# Fitting an antibody to bacterial acyl carrier protein

Acyl carrier protein, which ferries growing fatty acid chains between enzymes, poses a problem of mixed chemistry. Its acidic side chains lie among exposed hydrophobic ones, so a binder must bury greasy surface while accommodating the charges next door.

Target sequence: MTTTEKVCELILELKKKNISPADLKPEALLVDDLNLDSLDFTELMVLAEDAFAIQIPLEDTESLKTIGDAVEYFDKRLAG

Starting antibody Fv: VH: EVKLQESGPSLVKPSQTLSLTCSVTGDSVTDGFWSWIRQFPGNRLEYMGFVLRRGATAYNPSLKSRISITRDTSKNQYYLDLNSVTTEDTAVYYCANVPFEYWGQGTTVTVSS VL: DIELTQSPATLSVTPGNSVSISCRASQSYVDIRGRHLLFWYQQKSHESPRLLIKYVSESVSGIPSRFSGSGSGTDFTLSINSVETEDLAVYFCQQELGTLVTFGGGTKLEIK

This is the structural model for those sequences.
């Protein structure tokens, strides 16, 4: 699975009844478009750490505004 | 109306495992984040950990080698196990949701020989 | 390694006067919605903590309006205007940083 597919799968798992796959575009804003709150985001980061087998420093999360931001971040972490 | 109630022993011997239960009513343990917090003599509060909606856990790093939080969704309960206790684990133990709006009444646990 | 430093440890006040309690965080953090996850609690003797203020300054239903919060970055304040005798309690700040949670050491408010 691509990084994009993994990230979208995690968001769908988290937001199940409130989001369709069609909403999960790279430019989608995690807050404004996908309606993630603080607990949703915390849970997403925990799920991502498990799925990608990495640890995500809190300071790294501050720039993650869109799905595309998250994918780019995880691609960078997995490459190096 | 969310309500939480702690139960378990009030006295535990050193080196044993402290086991507590939190019974939740008015919400499902699968629909929120559920935590354990303790309060030492002298009022200091310490977050211990919580269980997420999907059943994963997050723990205070200072306790991670000794703590386990589990749940039973059919009973709508979640549990604390704290291994290898010492007298320094004597505290009032609270269950609470995250972000700590609803708290149980607390249960006093004394660790003594 | 997050820390919250609360000051003062004890306050003694005459009813009708106002007080401020300081909470200083070792790290500044805003959540995905741009809010500091900084909360204030009141704990009376033999009771569980009670939420007073959420997200630095947001009111909580059922809490008297004499309680207010302010601050940003790493410096936060709980204010109690015109203290009443029932305000005798220990007050705590609390910060969330992802899955990490820390409480301040507490401030005991005594009534003269």
């Amino acid at each position: 699975m691509t990084t994009t597919e993994k990230v979208c799968e995690l968001i769908l798992e988290l937001k199940k009844k409130n989001i369709s796959p069609a909403d999960l575009k790279p430019e989608a804003l995690l807050v404004d478009d996908l309606n993630l709150d603080s607990l949703d985001f915390t849970e997403l980061m925990v799920l991502a750490e498990d799925a990608f087998a990495i640890q995500i420093p809190l300071e790294d999360t501050e720039s993650l505004k869109t799905i595309g931001d998250a994918v780019e971040y995880f691609d960078k972490r997995l490459a190096g | 109306e969310v309500k939480l109630q702690e139960s378990g022993p009030s006295l535990v011997k050193p080196s044993q495992t402290l086991s507590l239960t939190c019974s939740v009513t008015g919400d499902s343990v699968t629909d929120g984040f559920w935590s354990w917090i303790r309060q030492f003599p002298g009022n200091r509060l310490e977050y211990m950990g919580f269980v997420l909606r999907r059943g994963a856990t997050a723990y205070n790093p200072s306790l991670k080698s000794r703590i386990s939080i589990t749940r039973d969704t059919s009973k709508n309960q979640y549990y604390l196990d704290l291994n290898s206790v010492t007298t320094e684990d004597t505290a009032v133990y609270y269950c609470a949701n995250v972000p700590f709006e609803y708290w149980g009444q607390g249960t006093t646990v004394t660790v003594s020989s | 390694d997050i820390e919250l430093t609360q000051s003062p440890a004890t306050l003694s006040v005459t009813p009708g006067n106002s007080v401020s309690i300081s909470c200083r965080a070792s790290q500044s953090y805003v959540d995905i919605r741009g809010r500091h996850l900084l909360f204030w609690y009141q704990q009376k003797s033999h009771e569980s903590p009670r939420l007073l203020i959420k997200y630095v300054s947001e009111s909580v239903s059922g809490i008297p309006s004499r309680f207010s919060g302010s601050g940003s970055g790493t410096d936060f304040t709980l204010s109690i205007n015109s203290v009443e005798t029932e305000d005798l309690a220990v007050y705590f700040c609390q910060q969330e940083l992802g899955t990490l949670v820390t409480f301040g050491g507490g401030t005991k408010l005594e009534i003269k």

Residues are numbered sequentially along each chain, not by an antibody scheme, and those labelled heavy-chain or light-chain belong to the binder. All structures and outcomes here are computed, and none has been checked by experiment.

At the start, the heavy chain covers target L39, D40, E43 and V46 and reaches E13. The light chain meets target L58 and the region from L30 to F41. Each variant is built on, and compared with, the best design so far.

## 1. Heavy-chain P99→I

This change brings a predicted loss. In CDR-H3, proline only grazes target L39, whereas isoleucine rests against it. However, light-chain R33 loses its hydrogen bond to target N35. Removing proline may disturb the loop's shape by more than the added contact repays, and the starting design stays.

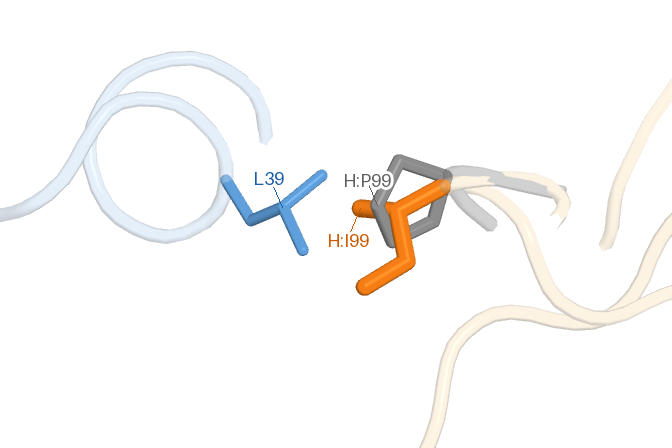
Heavy-chain P99→I beside target L39, with the old side chain gray, the new one orange and target residues blue. These views use one predicted model apiece and draw its polar contacts as dashes; the text follows the consensus of the predictions, so the two can differ.

## 2. Heavy-chain R54→L

The predicted gain is large. Arginine at this CDR-H2 position lies against target E13 and hydrogen-bonds to its backbone, but forms no salt bridge. Leucine gives up that bond, keeps the E13 contact and adds target L14, while the binder's backbone still bonds to target E43. The spot probably suits a compact hydrophobic group better than a charge without a partner. L54 is carried forward.

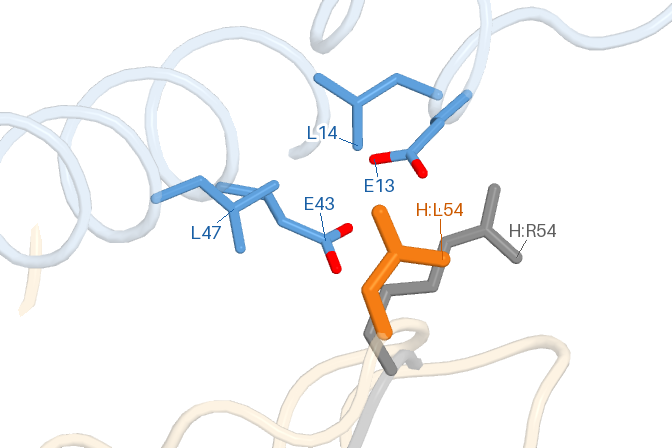
Heavy-chain R54→L with target E13, L14, E43 and L47.

## 3. Light-chain L97→A and G98→L

Together these CDR-L3 changes give a predicted gain. Alanine retains leucine's contact with target L58. Glycine at 98 hardly reaches target T42 and L58, but leucine settles against both, along with F41 and T61. Heavy-chain F33 also picks up target T42. Filling this largely hydrophobic patch is a plausible explanation, though neither change is tested alone. Both are kept.

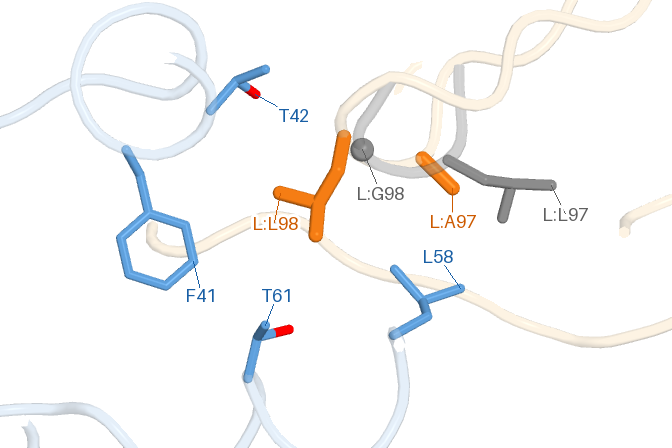
Light-chain L97→A and G98→L with target F41, T42, L58 and T61.

## 4. Light-chain R33→Y and L98→Y

The pair produces a predicted loss. In CDR-L1, Y33 preserves arginine's contacts except the hydrogen bond to target N35. Y98 trades target F41 for M45 and a hydrogen bond to E49, and light-chain D31 gains a bond to target S38. The new bonds may not compensate for leaving F41, but either change could be responsible. Neither is kept.

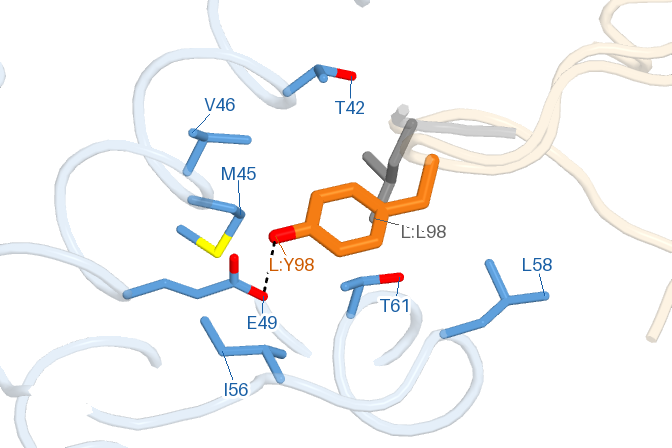
Light-chain L98→Y with target T42, M45, E49, L58 and T61.

## 5. Heavy-chain G32→R and A56→K

Here the result is a predicted gain. Position 32 in CDR-H1 has no lasting target contact as either residue. In CDR-H2, alanine merely brushes target V46, L47 and D50, while lysine lies along them and forms a salt bridge with D50. Its hydrocarbon stem and charged tip suit this mixed surface, although R32 could also help through longer-range attraction to the acidic target. Both join the best design so far.

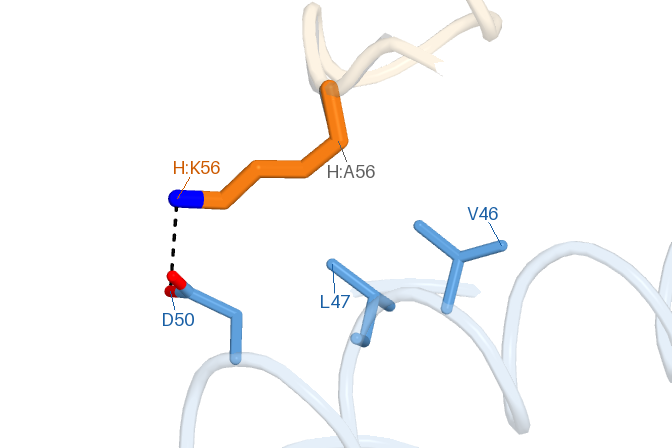
Heavy-chain A56→K with target V46, L47 and D50.

## 6. Light-chain A97→V

The prediction is essentially unchanged. Valine touches target L58 just as alanine does, while neighbouring light-chain L98 loses target T61. Extra bulk appears to buy nothing here, so alanine stays.

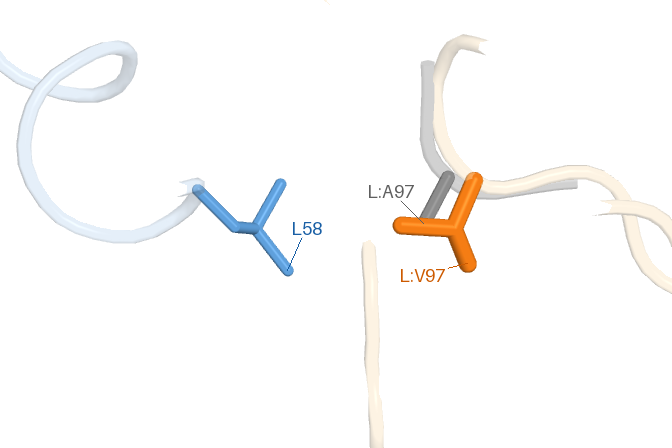
Light-chain A97→V beside target L58.

## 7. Light-chain R33→M and L37→E

Predicted binding holds about level. Methionine maintains contact with target V31 and D37 but drops arginine's hydrogen bonds to N35 and the L36 backbone. Light-chain E37 bonds to target S38, which leucine scarcely reached, and so does light-chain D31. Either the exchanges cancel or these bonds matter little. The variant is set aside.

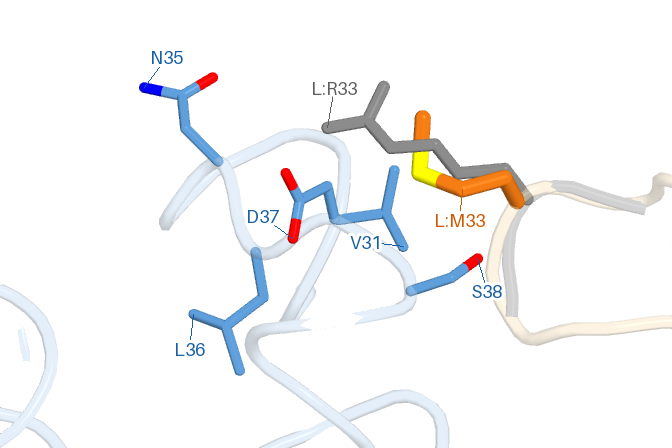
Light-chain R33→M with target V31, N35, L36, D37 and S38.

## 8. Light-chain I32→L and L98→F

This combination leads to a predicted loss. Like isoleucine, L32 in CDR-L1 meets target L30, V31 and F41, but adjacent light-chain R33 loses its hydrogen bonds. F98 reaches target M45 and I56 and leaves F41, much as tyrosine did. An aromatic ring may fit poorly there, though the altered branching at 32 could also contribute. I32 and L98 remain.

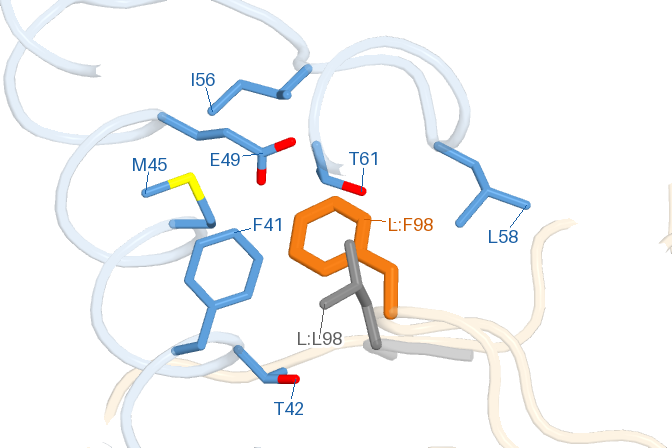
Light-chain L98→F with target F41, T42, M45, I56, L58 and T61.

## 9. Heavy-chain F33→E and light-chain I32→M

A large predicted loss follows. Phenylalanine in CDR-H1 spans target L39, T42 and E43, whereas glutamate retains only L39. Heavy-chain R53 also loses its salt bridge to target E43. On the light chain, M32 exchanges target L30 for L36. Placing a negative charge near an acidic helix is probably costly, but methionine's share cannot be separated. Both changes are discarded.

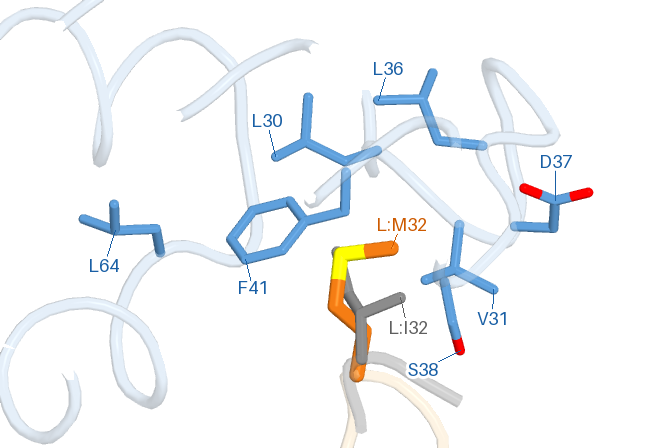
Light-chain I32→M with target L30, V31, L36 and F41.

## 10. Heavy-chain F33→V and P99→F

The outcome is a predicted loss. Valine holds target L39 but falls short of T42 and E43. Heavy-chain F99 and V98 both gain contact with target L39, yet crowding around that leucine apparently cannot replace the original ring's reach. Losing proline may hurt as well, and neither change is adopted.

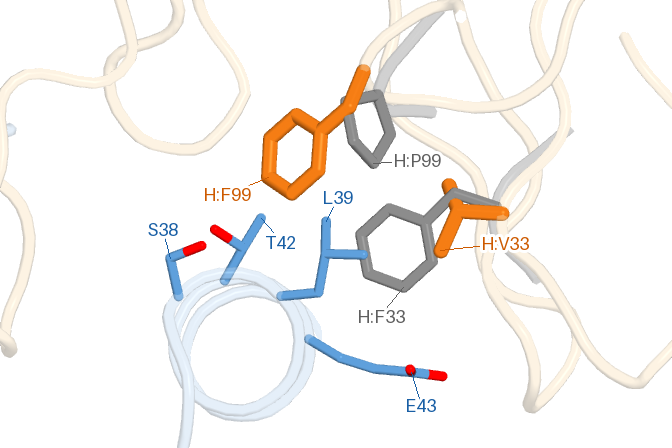
Heavy-chain F33→V and P99→F with target S38, L39, T42 and E43.

## 11. Light-chain I32→E and L37→F

These changes register as a predicted loss. Glutamate leaves target L30 and F41 for D37 and S38, hydrogen-bonding to the S38 backbone. Light-chain F37 gains contact with target S38, while light-chain D31 and R33 shed contacts. Abandoning a hydrophobic patch to sit beside an aspartate is a likely penalty. The best design so far stands.

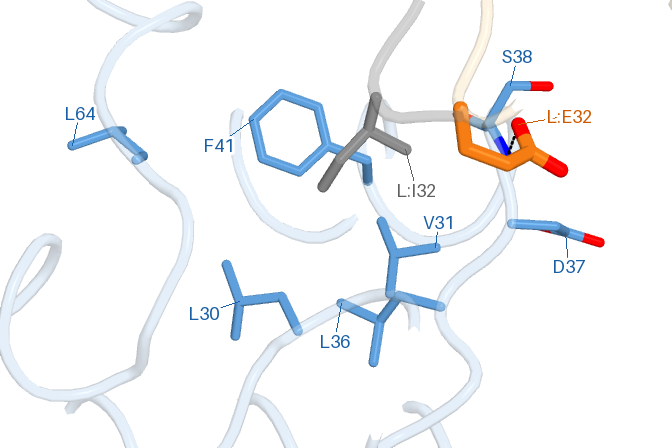
Light-chain I32→E with target L30, V31, D37, S38 and F41.

## 12. Heavy-chain F33→Y

Adding a hydroxyl causes a predicted loss. Tyrosine hydrogen-bonds to target E43 and the L39 backbone, but loses phenylalanine's contact with T42. A polar group must shed water to enter an interface, and these bonds may not cover that cost. Phenylalanine stays.

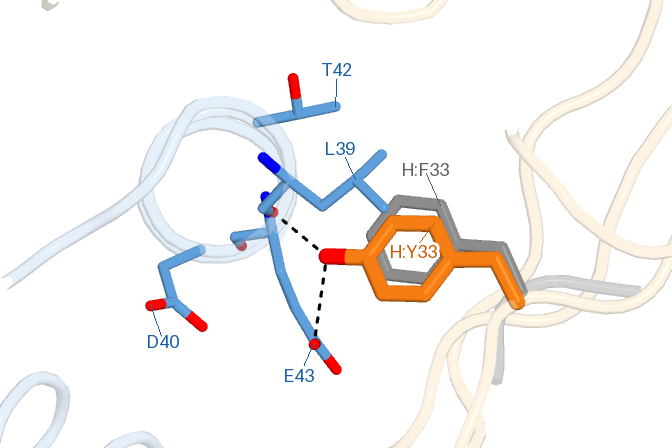
Heavy-chain F33→Y with target L39, D40, T42 and E43.

## 13. Light-chain I32→Y

Tyrosine here yields a predicted loss. It keeps isoleucine's partners and adds target L36, including a bond to its backbone. Meanwhile, light-chain D31 loses target S38 and light-chain R33 loses its hydrogen bonds. The ring seems to fit at the expense of the surrounding loop, so isoleucine is retained.

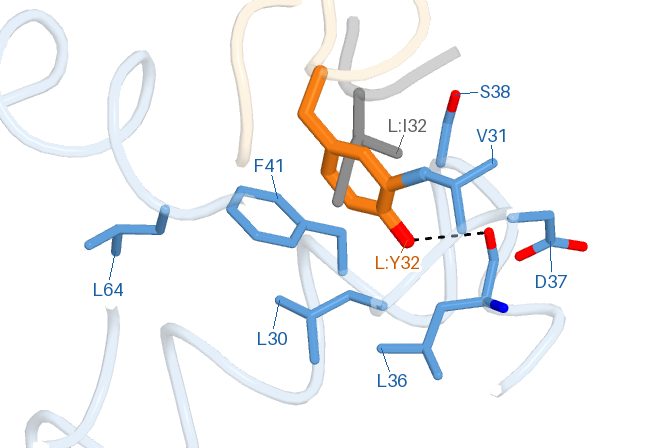
Light-chain I32→Y with target L30, V31, L36, S38 and F41.

## 14. Light-chain R33→G

Removing the side chain makes no clear difference to the prediction. Arginine's hydrogen bonds and its contact with target D37 vanish, leaving only a glancing touch on V31. Together with the methionine variant, this suggests that those bonds contribute little, and that their disappearance is a weak explanation for earlier losses. R33 stays in place.

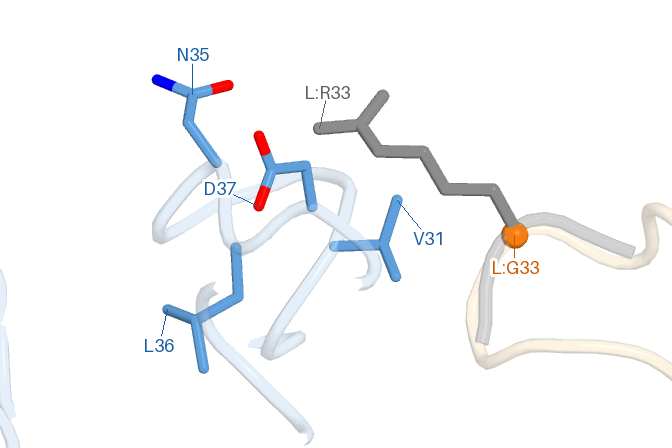
Light-chain R33→G with target V31, N35, L36 and D37.

## 15. Heavy-chain R53→W

This change ends in a predicted loss. Arginine in CDR-H2 forms salt bridges with target D40 and E43. Tryptophan keeps the backbone bond to E43 and covers target L14, L39, D40 and E43, but cannot balance the acids' charge. Charge pairing appears to matter more here than coverage, and arginine is kept.

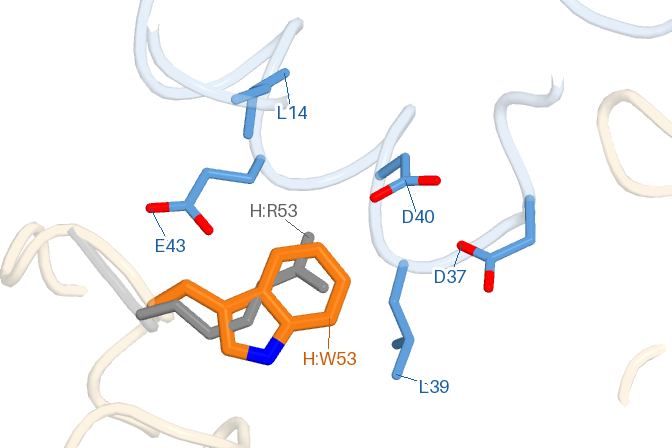
Heavy-chain R53→W with target L14, L39, D40 and E43.

## What the predictions favor

The best design overall is variant 5, carrying heavy-chain G32→R, R54→L and A56→K with light-chain L97→A and G98→L. It shows a large predicted gain over the start, and its interface is modelled with confidence.

Final sequences: VH: EVKLQESGPSLVKPSQTLSLTCSVTGDSVTDRFWSWIRQFPGNRLEYMGFVLRLGKTAYNPSLKSRISITRDTSKNQYYLDLNSVTTEDTAVYYCANVPFEYWGQGTTVTVSS VL: DIELTQSPATLSVTPGNSVSISCRASQSYVDIRGRHLLFWYQQKSHESPRLLIKYVSESVSGIPSRFSGSGSGTDFTLSINSVETEDLAVYFCQQEALTLVTFGGGTKLEIK

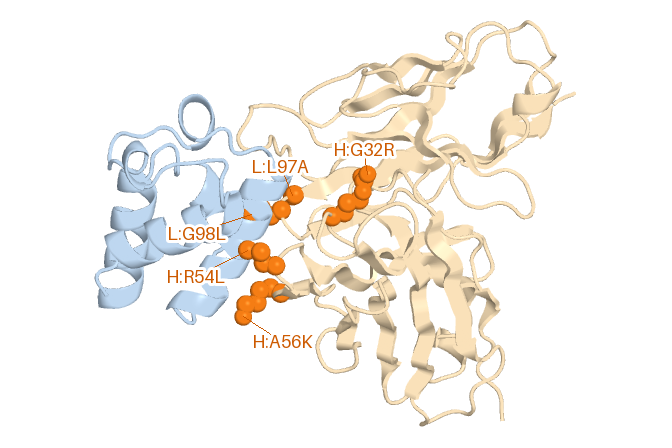
The final complex, with the target pale blue, the binder pale orange and side chains that differ from the start as orange spheres.

On the heavy chain, the predictions favor phenylalanine at 33 across target L39, T42 and E43, and arginine at 53 paired with target D40 and E43. Position 54 prefers leucine to arginine beside target E13. Lysine at 56 suits target V46, L47 and D50, although it was only tested together with heavy-chain R32.

On the light chain, they favor branched aliphatic side chains: isoleucine at 32 against target L30, V31 and F41, and leucine at 98 against target F41, T42, L58 and T61. Alanine suffices at 97, and position 33 appears tolerant.

Designs are predicted to fare worse with acids at heavy-chain 33 or light-chain 32, aromatic rings at light-chain 32 or 98, or replacements for heavy-chain P99, though several of these were tested only in pairs. Above all, the predictions argue against trading a snug hydrophobic fit or a salt bridge for extra bulk or hydrogen bonds.